# Side-chain replacements in a minibinder against a bacterial ribosomal subunit interface protein

Target sequence: MICNIFYKNLEPMPQVEAMLEKKVSKVEELLSSFDDDTIRLEVTFEKQARREEYYVSLTLAVPKKTLRAKDEGFDAFNAMNLAFDELLREVKKFKDMMKKEHTYKIRRAEKKPRKTE

Starting binder sequence: PDFPERFQQLLKNLYELREVTPEDVAAYKRDLGELAAEMLEAGMPKKQVAQIVKNALDFLALAVELKARRKREREERGEPN

Modelled complex:
């Protein structure tokens, strides 16, 4: 999976990126059935000075769909954890949708009327 | 109070250690406890402080694992500490 990290109004934080790698590995495991070159994750860390809050935005491109999650928190770790919790729920929904679509195609093939005897 | 910056500095200090000793773990937990107590005294919600503490302990576990792995890799290459 390709992962790009962006910082807005923040210096790069290697300690945060170490934990991010663990979060990314979890997503990769859930999407291991897809080709690595079809999966892209964009992570943006932002500090908003007026609110003294940290924001994390996640954009996960998968085949035929883009999954998004954004959250805020006391610090970059908290915001990241919350955003990834949301993203993982979206990944589960996506996988469930793909399973239902596959099952539907099988059922249609089985139910097609046959004019043969 | 600049609690978010102090929290990040706590994590950074641990992350930058080449090795994590039991003394380093004890110091990290002590400093985390002091920071958490100050957060509560400043009126931060208990649930929020608890989540911050949990995140810091998760990071401690990661840092211990990472440093142990890097040490094993150095020893396999025959590098000095």

The target is a bacterial ribosomal subunit interface protein. The site spans two helical stretches, one bearing Pro14, Gln15, Ala18, Met19 and Lys22, the other Phe77, Asn78 and Asn81. Beside them lie the target's strand residue Tyr54 and loop residues Glu52, Phe74 and Asp75.

The 81-residue binder surrounds target Phe74 with Phe3, Pro4, Phe7, Met39, Met44 and Ile52. Its Leu11, Tyr15, Phe59 and Leu62 lie against the target's helices, while its Gln8 and Asn55 form hydrogen bonds. All structures and outcomes here come from computation, and none from measurement. Each variant is made from and compared with the reference, the best design so far, initially the starting binder.

## K12N

The replacement K12N, in helix 1, is predicted to be harmful. Lysine and asparagine both merely graze target Gln15, so the contacts do not explain the loss. Asparagine's low helix propensity may contribute.

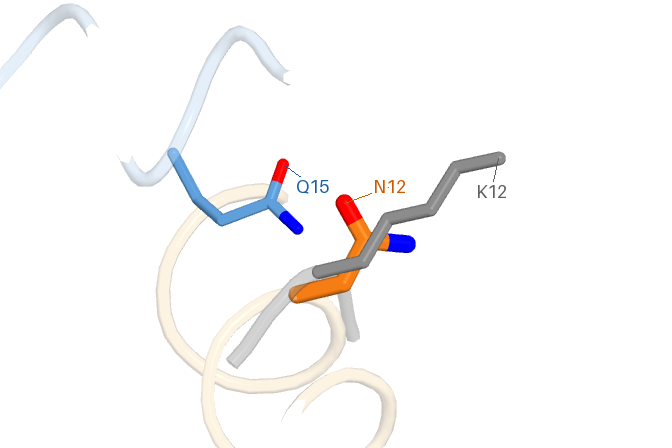
K12N beside target Gln15, with the old side chain in gray, the new one in orange and the target in blue. Throughout, dashed lines are the polar contacts of just the one model drawn; the text follows the consensus of the predictions, so the two can differ.

## P4Q, K12E and Y15F

Together, P4Q, K12E and Y15F are predicted to be harmless, though they bring no gain and are not kept. Binder Gln4 adds hydrogen bonds to the target backbone at Glu52 and Phe74, and binder Glu12 rests on target Gln15. Binder Phe15 keeps the tyrosine's partners, suggesting that the hydroxyl is dispensable. Changes elsewhere may cancel: binder Arg69 gains a salt bridge to target Glu21, for example, while binder Phe7 and Leu11 leave target Phe77.

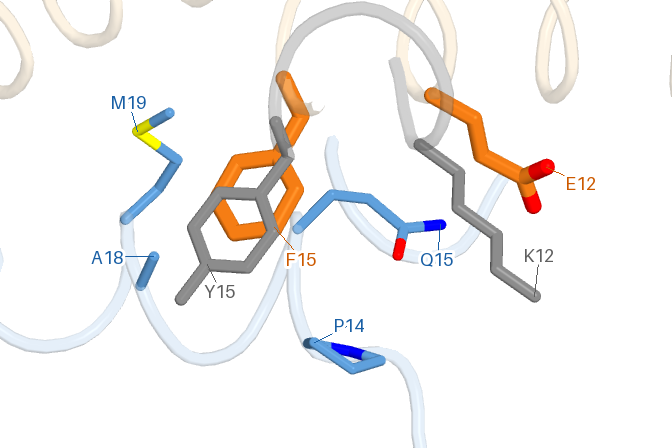
Y15F and K12E with target Pro14, Gln15, Ala18 and Met19.

## M44V

M44V performs on a par with the reference in silico and is not carried forward. The shorter loop side chain loses its hold on target Phe74, but binder Gln48 now leans on that residue, perhaps compensating.

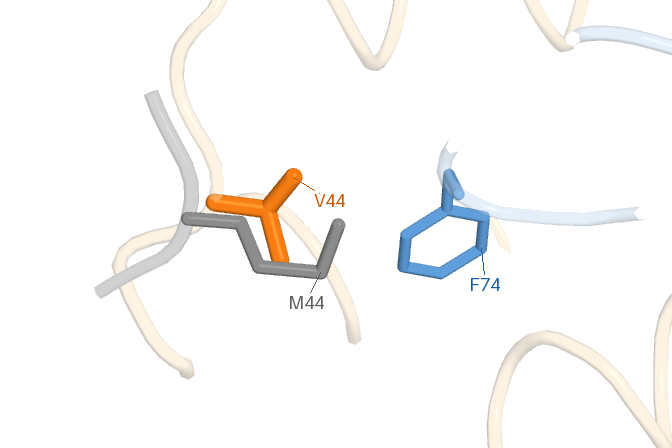
M44V near target Phe74.

## K12Y, D58G and L66A

The variant with K12Y, D58G and L66A underperforms severely in silico. The original residues only brush target Gln15, Met19 and Ala18, respectively, yet the variant cannot be placed reliably on the target. Glycine may destabilize helix 3, although no single replacement can be blamed.

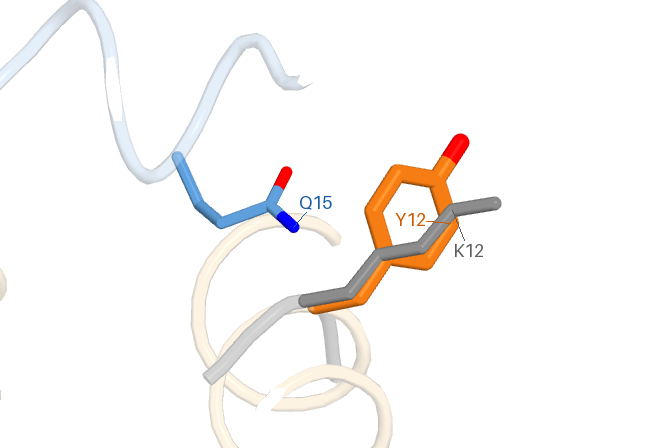
K12Y near target Gln15, with the variant laid onto the reference pose.

## F3M, Q48D and L62G

Combining F3M, Q48D and L62G is predicted to be very harmful, and no dependable binding arrangement emerges. Glycine removes the side chain that covers target Ala18 and Met19, while the other replacements alter the surroundings of target Phe74, one by adding a charge. Any of these could contribute.

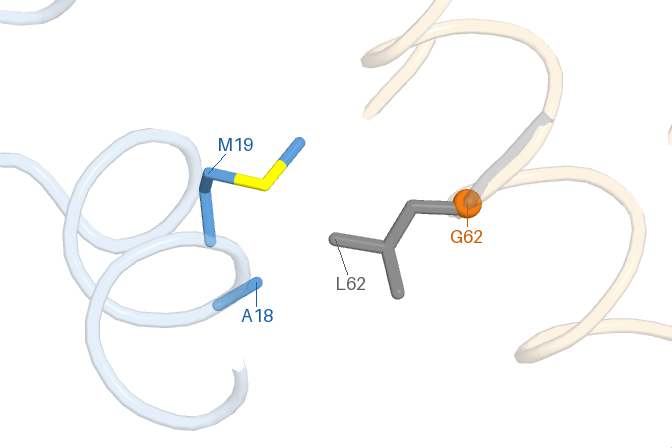
L62G superimposed on the reference pose, with target Ala18 and Met19.

## I52R

I52R, in helix 3, underperforms by a wide margin in silico. The arginine still meets target Phe74 and adds a salt bridge to target Asp75. However, binder Phe3, Phe7 and Gln8 lose interactions with target Phe74, Asp75 and Gln15, respectively. A long, charged side chain in this nonpolar cluster appears to unsettle helix 1.

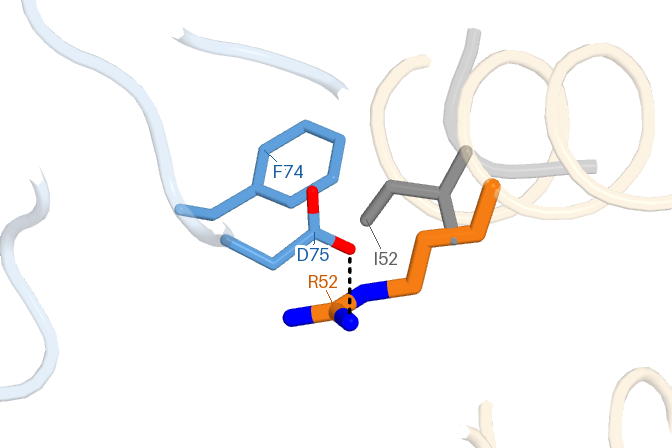
I52R with target Phe74 and Asp75.

## Q8N

Q8N is predicted to be harmless, leaving the reference unchanged. The shorter amide gives up the hydrogen bond to target Gln15, and binder Phe7 leaves target Phe77, while binder Lys12 settles against target Gln15. That hydrogen bond therefore seems expendable.

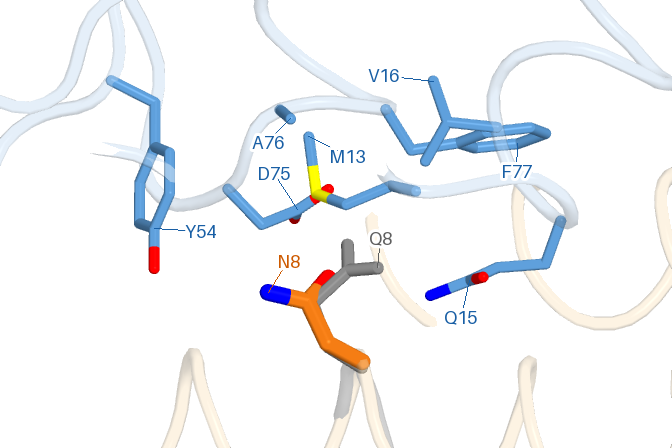
Q8N among target Met13, Gln15, Tyr54, Asp75 and their neighbors.

## F3L, F7L and E76A

With F3L, F7L and E76A, the binder underperforms in silico. Both leucines retain target Phe74, but binder position 7 no longer reaches target Phe77. Binder position 76 has no stable contact before or after. Losing the ring at position 7 is a plausible cause, though it is not tested alone.

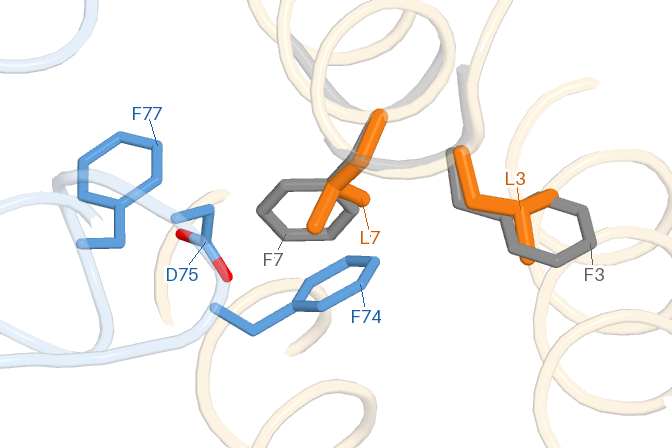
F7L and F3L against target Phe74, Asp75 and Phe77.

## E5D, Y15L and F59L

E5D, Y15L and F59L are jointly predicted to be strongly harmful, and the binder's placement becomes uncertain. In the reference, binder Glu5 has no lasting contact, but binder Tyr15 and Phe59 both press on target Gln15 and its neighbors. Leucines may cover this surface less well than aromatic rings.

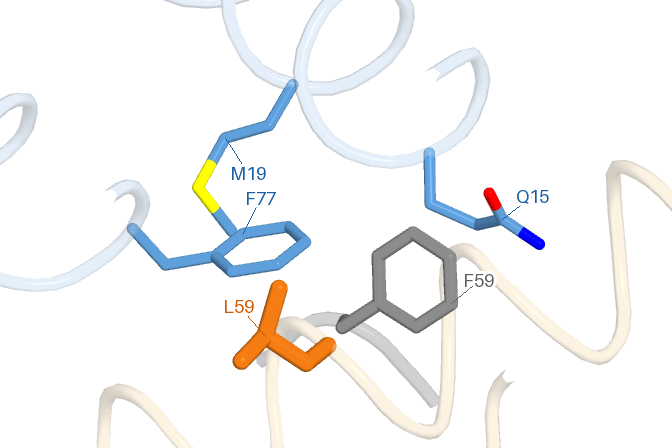
F59L with target Gln15, Met19 and Phe77.

## Q8K, L11R and Y15L

The set Q8K, L11R and Y15L greatly underperforms in silico and yields no trustworthy complex. All three original residues meet target Gln15, and binder Leu11 also covers target Phe77. Burying a charge at position 11 may be costly, but that effect cannot be separated from the others.

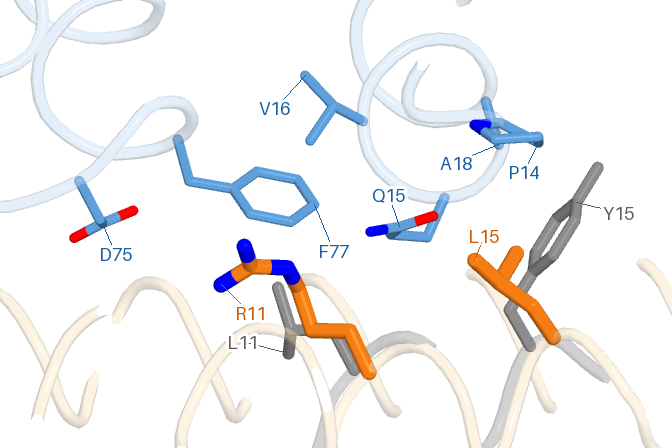
Y15L and L11R overlaid on the reference pose, near target Pro14, Gln15, Ala18 and Phe77.

## F59H

On its own, F59H is predicted to be very harmful. The phenylalanine bridges both target helices through Gln15, Met19 and Phe77, whereas the histidine variant has no well-defined position. A smaller, more polar ring probably suits this largely nonpolar patch poorly.

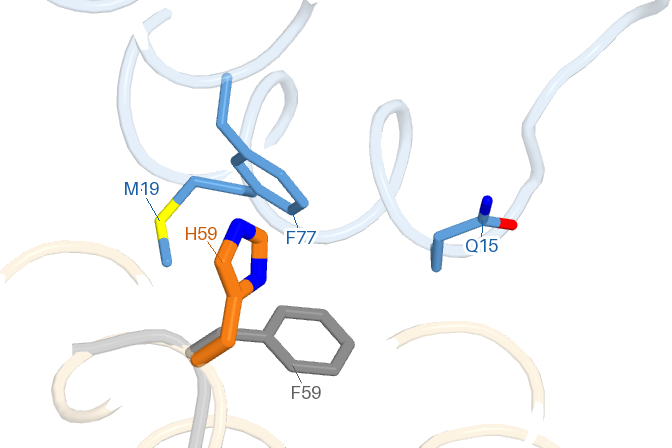
F59H placed on the reference pose, with target Gln15, Met19 and Phe77.

## F59L

F59L alone also underperforms heavily in silico, again without a reliable complex. Leucine is nonpolar, so the space between target Met19 and Phe77 seems to require the size or flatness of a phenyl ring too. This replacement could suffice to explain the earlier loss alongside E5D and Y15L.

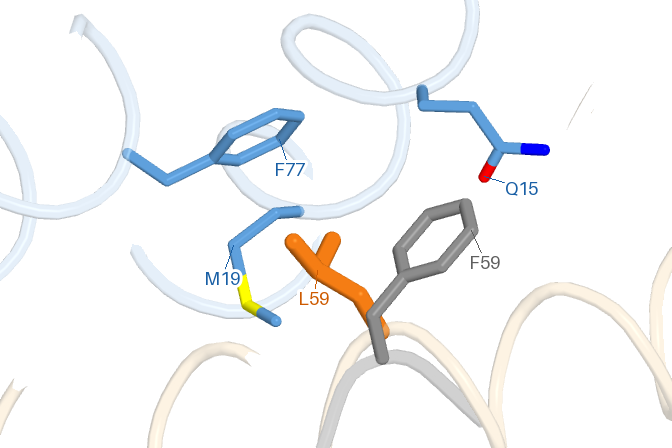
F59L facing target Gln15, Met19 and Phe77.

## L62F

L62F outperforms the reference by a wide margin in silico and takes its place. The phenylalanine, in helix 3, keeps the leucine's contacts with target Ala18 and Met19 and extends to target Lys22. The larger ring plausibly covers more nonpolar surface along this helix, including the lysine's hydrocarbon stem.

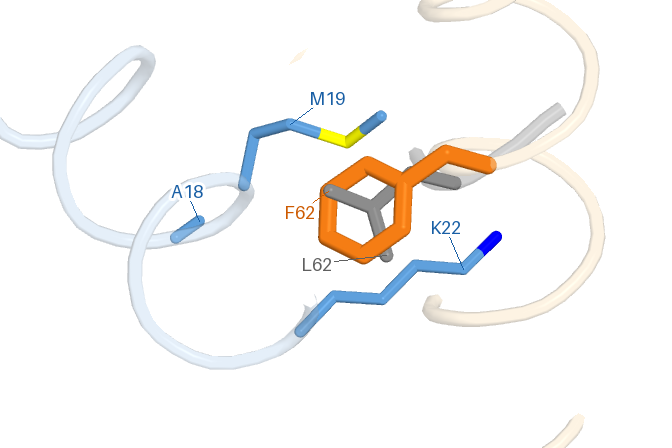
L62F with target Ala18, Met19 and Lys22.

## F3L

Added to L62F, F3L is predicted to be helpful and joins the reference. Both side chains lie against target Phe74, so the contacts offer no clear reason. The result suggests that F7L or E76A caused the earlier loss involving F3L, although the background differs.

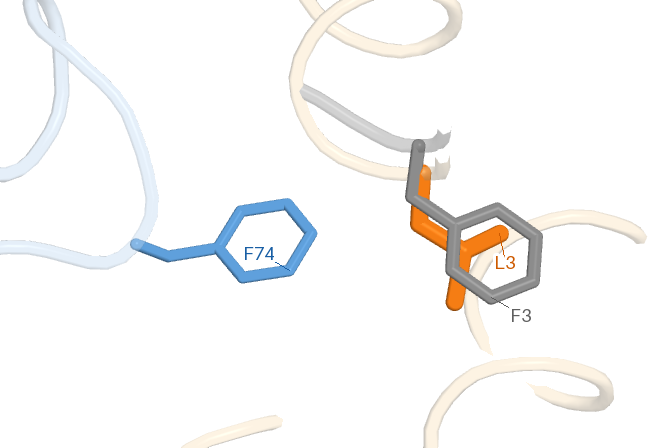
F3L beside target Phe74.

## F59W

F59W is predicted to be highly harmful. In the current reference, binder Phe59 meets target Gln15 and Phe77; tryptophan keeps both and also reaches target Met19. The contacts thus do not account for the loss, but the bulkier ring may strain a space that fits phenylalanine closely.

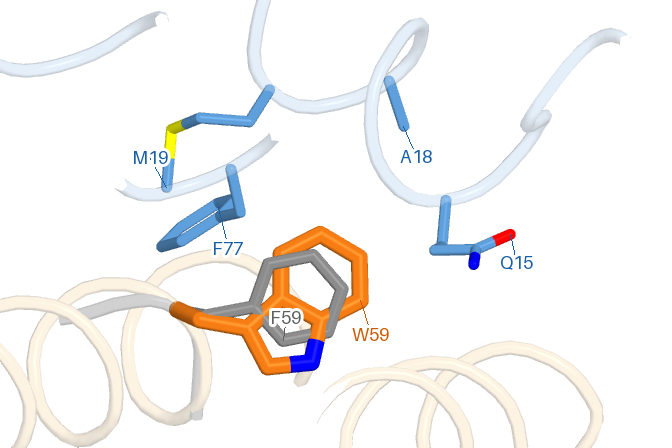
F59W among target Gln15, Ala18, Met19 and Phe77.

## P4S

The P4S variant underperforms sharply in silico. Serine stays against target Phe74 and bonds to its backbone, but the proline's contact with target Tyr54 disappears, as does the hydrogen bond from binder Gln8 to target Gln15. Since glutamine is tolerated here in an earlier combination, serine may simply offer too little packing surface.

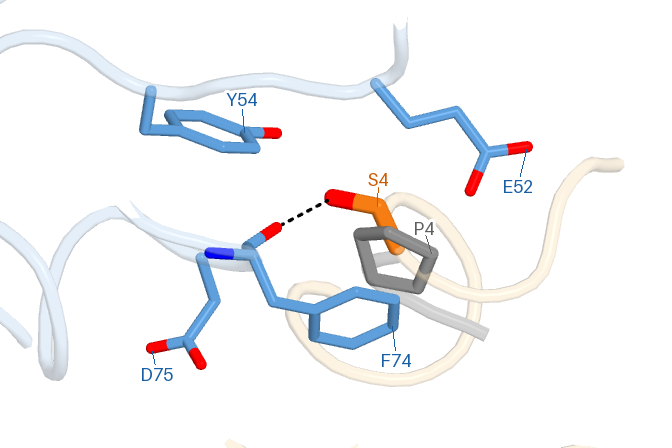
P4S with target Glu52, Tyr54, Phe74 and Asp75.

## Q8Y, M39I and D58W

Introducing Q8Y, M39I and D58W is predicted to be very harmful. Binder Gln8 hydrogen-bonds to target Gln15 and Asp75, whereas tyrosine spreads over target Met13, Tyr54, Asp75 and Ala76 with different hydrogen bonds. Binder Ile39 retains target Phe74, and binder Trp58 finds no steady partner. The cause is unresolved, but added contacts evidently do not guarantee a better prediction.

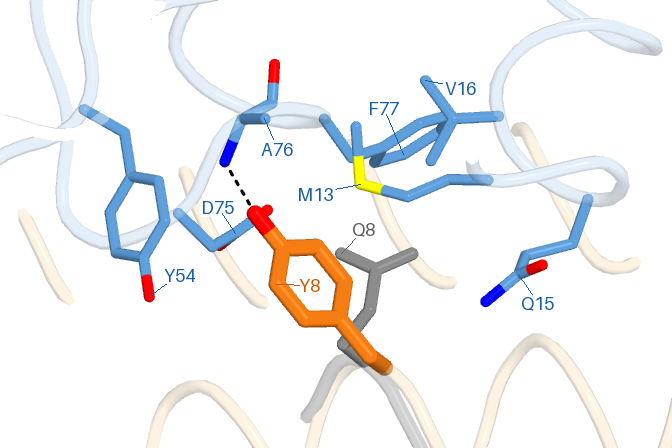
Q8Y among target Met13, Gln15, Tyr54, Asp75, Ala76 and nearby residues.

## M39V

M39V, in helix 2, is predicted to be harmless but is not retained. Valine touches target Phe74 as methionine does, so a smaller nonpolar side chain appears sufficient.

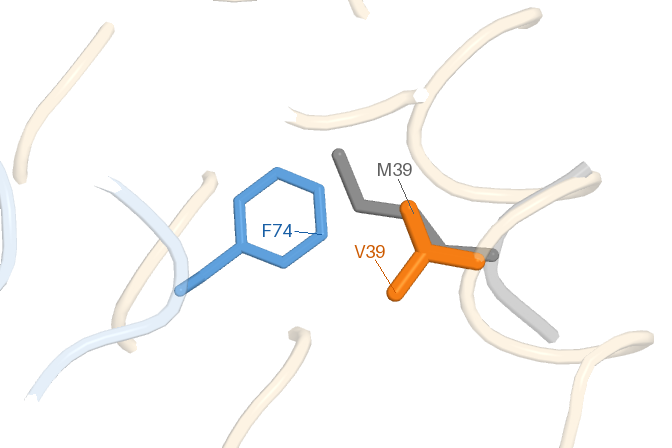
M39V next to target Phe74.

## D2T, E38D and F62L

The variant carrying D2T, E38D and F62L outperforms the reference in silico and replaces it. Binder Asp2 sits near the like charge of target Glu52, whereas neutral threonine rests against that residue. This may relieve repulsion, although binder Glu5 now approaches the same charge. Binder position 38 makes no stable contact, and at position 62 both side chains here meet target Ala18 and Met19. Given the earlier gain from L62F, the return to leucine cannot be assumed to help.

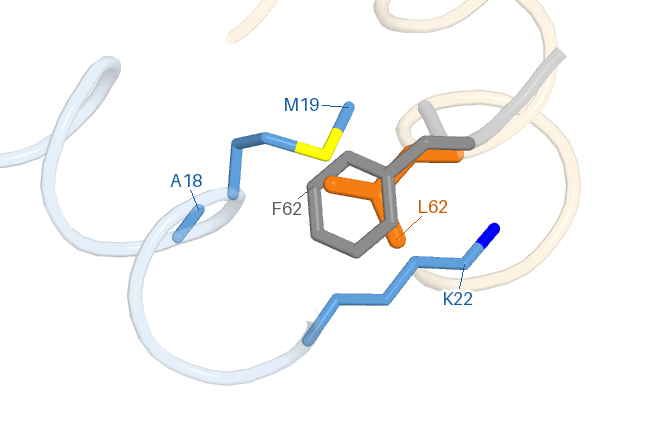
F62L with target Ala18, Met19 and Lys22.

## The design with D2T, F3L and E38D

The best design overall has the sequence: PTLPERFQQLLKNLYELREVTPEDVAAYKRDLGELAADMLEAGMPKKQVAQIVKNALDFLALAVELKARRKREREERGEPN

It differs from the starting binder by D2T, F3L and E38D, far outperforms it in silico, and has a confidently predicted interface.

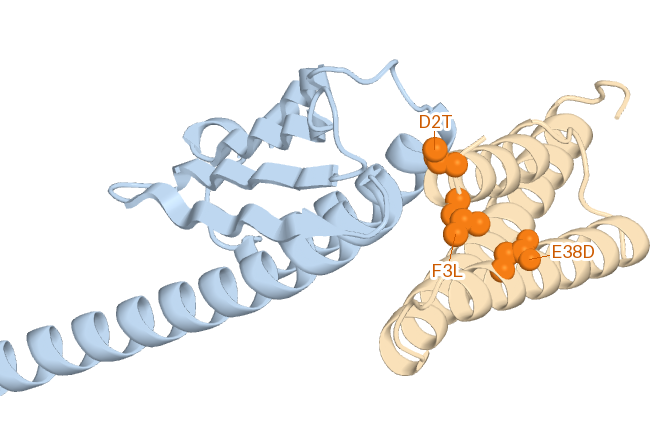
The whole final complex, with the target in pale blue, the binder in pale orange and side chains that differ from the start as orange spheres.

## What the target asks of a binder

The predictions favor nonpolar packing in two areas. On the target helices, binder position 59 is the most clearly selective, preferring phenylalanine to histidine, leucine and tryptophan. Binder Leu11 and an aromatic residue at 15 accompany it, though both are varied only in combinations. Position 62 suits a large hydrophobic side chain over target Ala18 and Met19: phenylalanine is strongly preferred in the single comparison, while leucine serves in the best design.

Around target Phe74, the predictions favor binder Leu3, Pro4, Phe7 and Ile52, with valine tolerated at 39 or 44. Among the binder's polar positions, either amide works at 8, lysine is preferred to asparagine at 12, and a neutral residue at 2 may suit target Glu52. They disfavor arginine at binder position 52, serine at 4 and, less certainly, glycine within helix 3. In these models, a new salt bridge or hydrogen bond is no dependable substitute for well-fitted packing.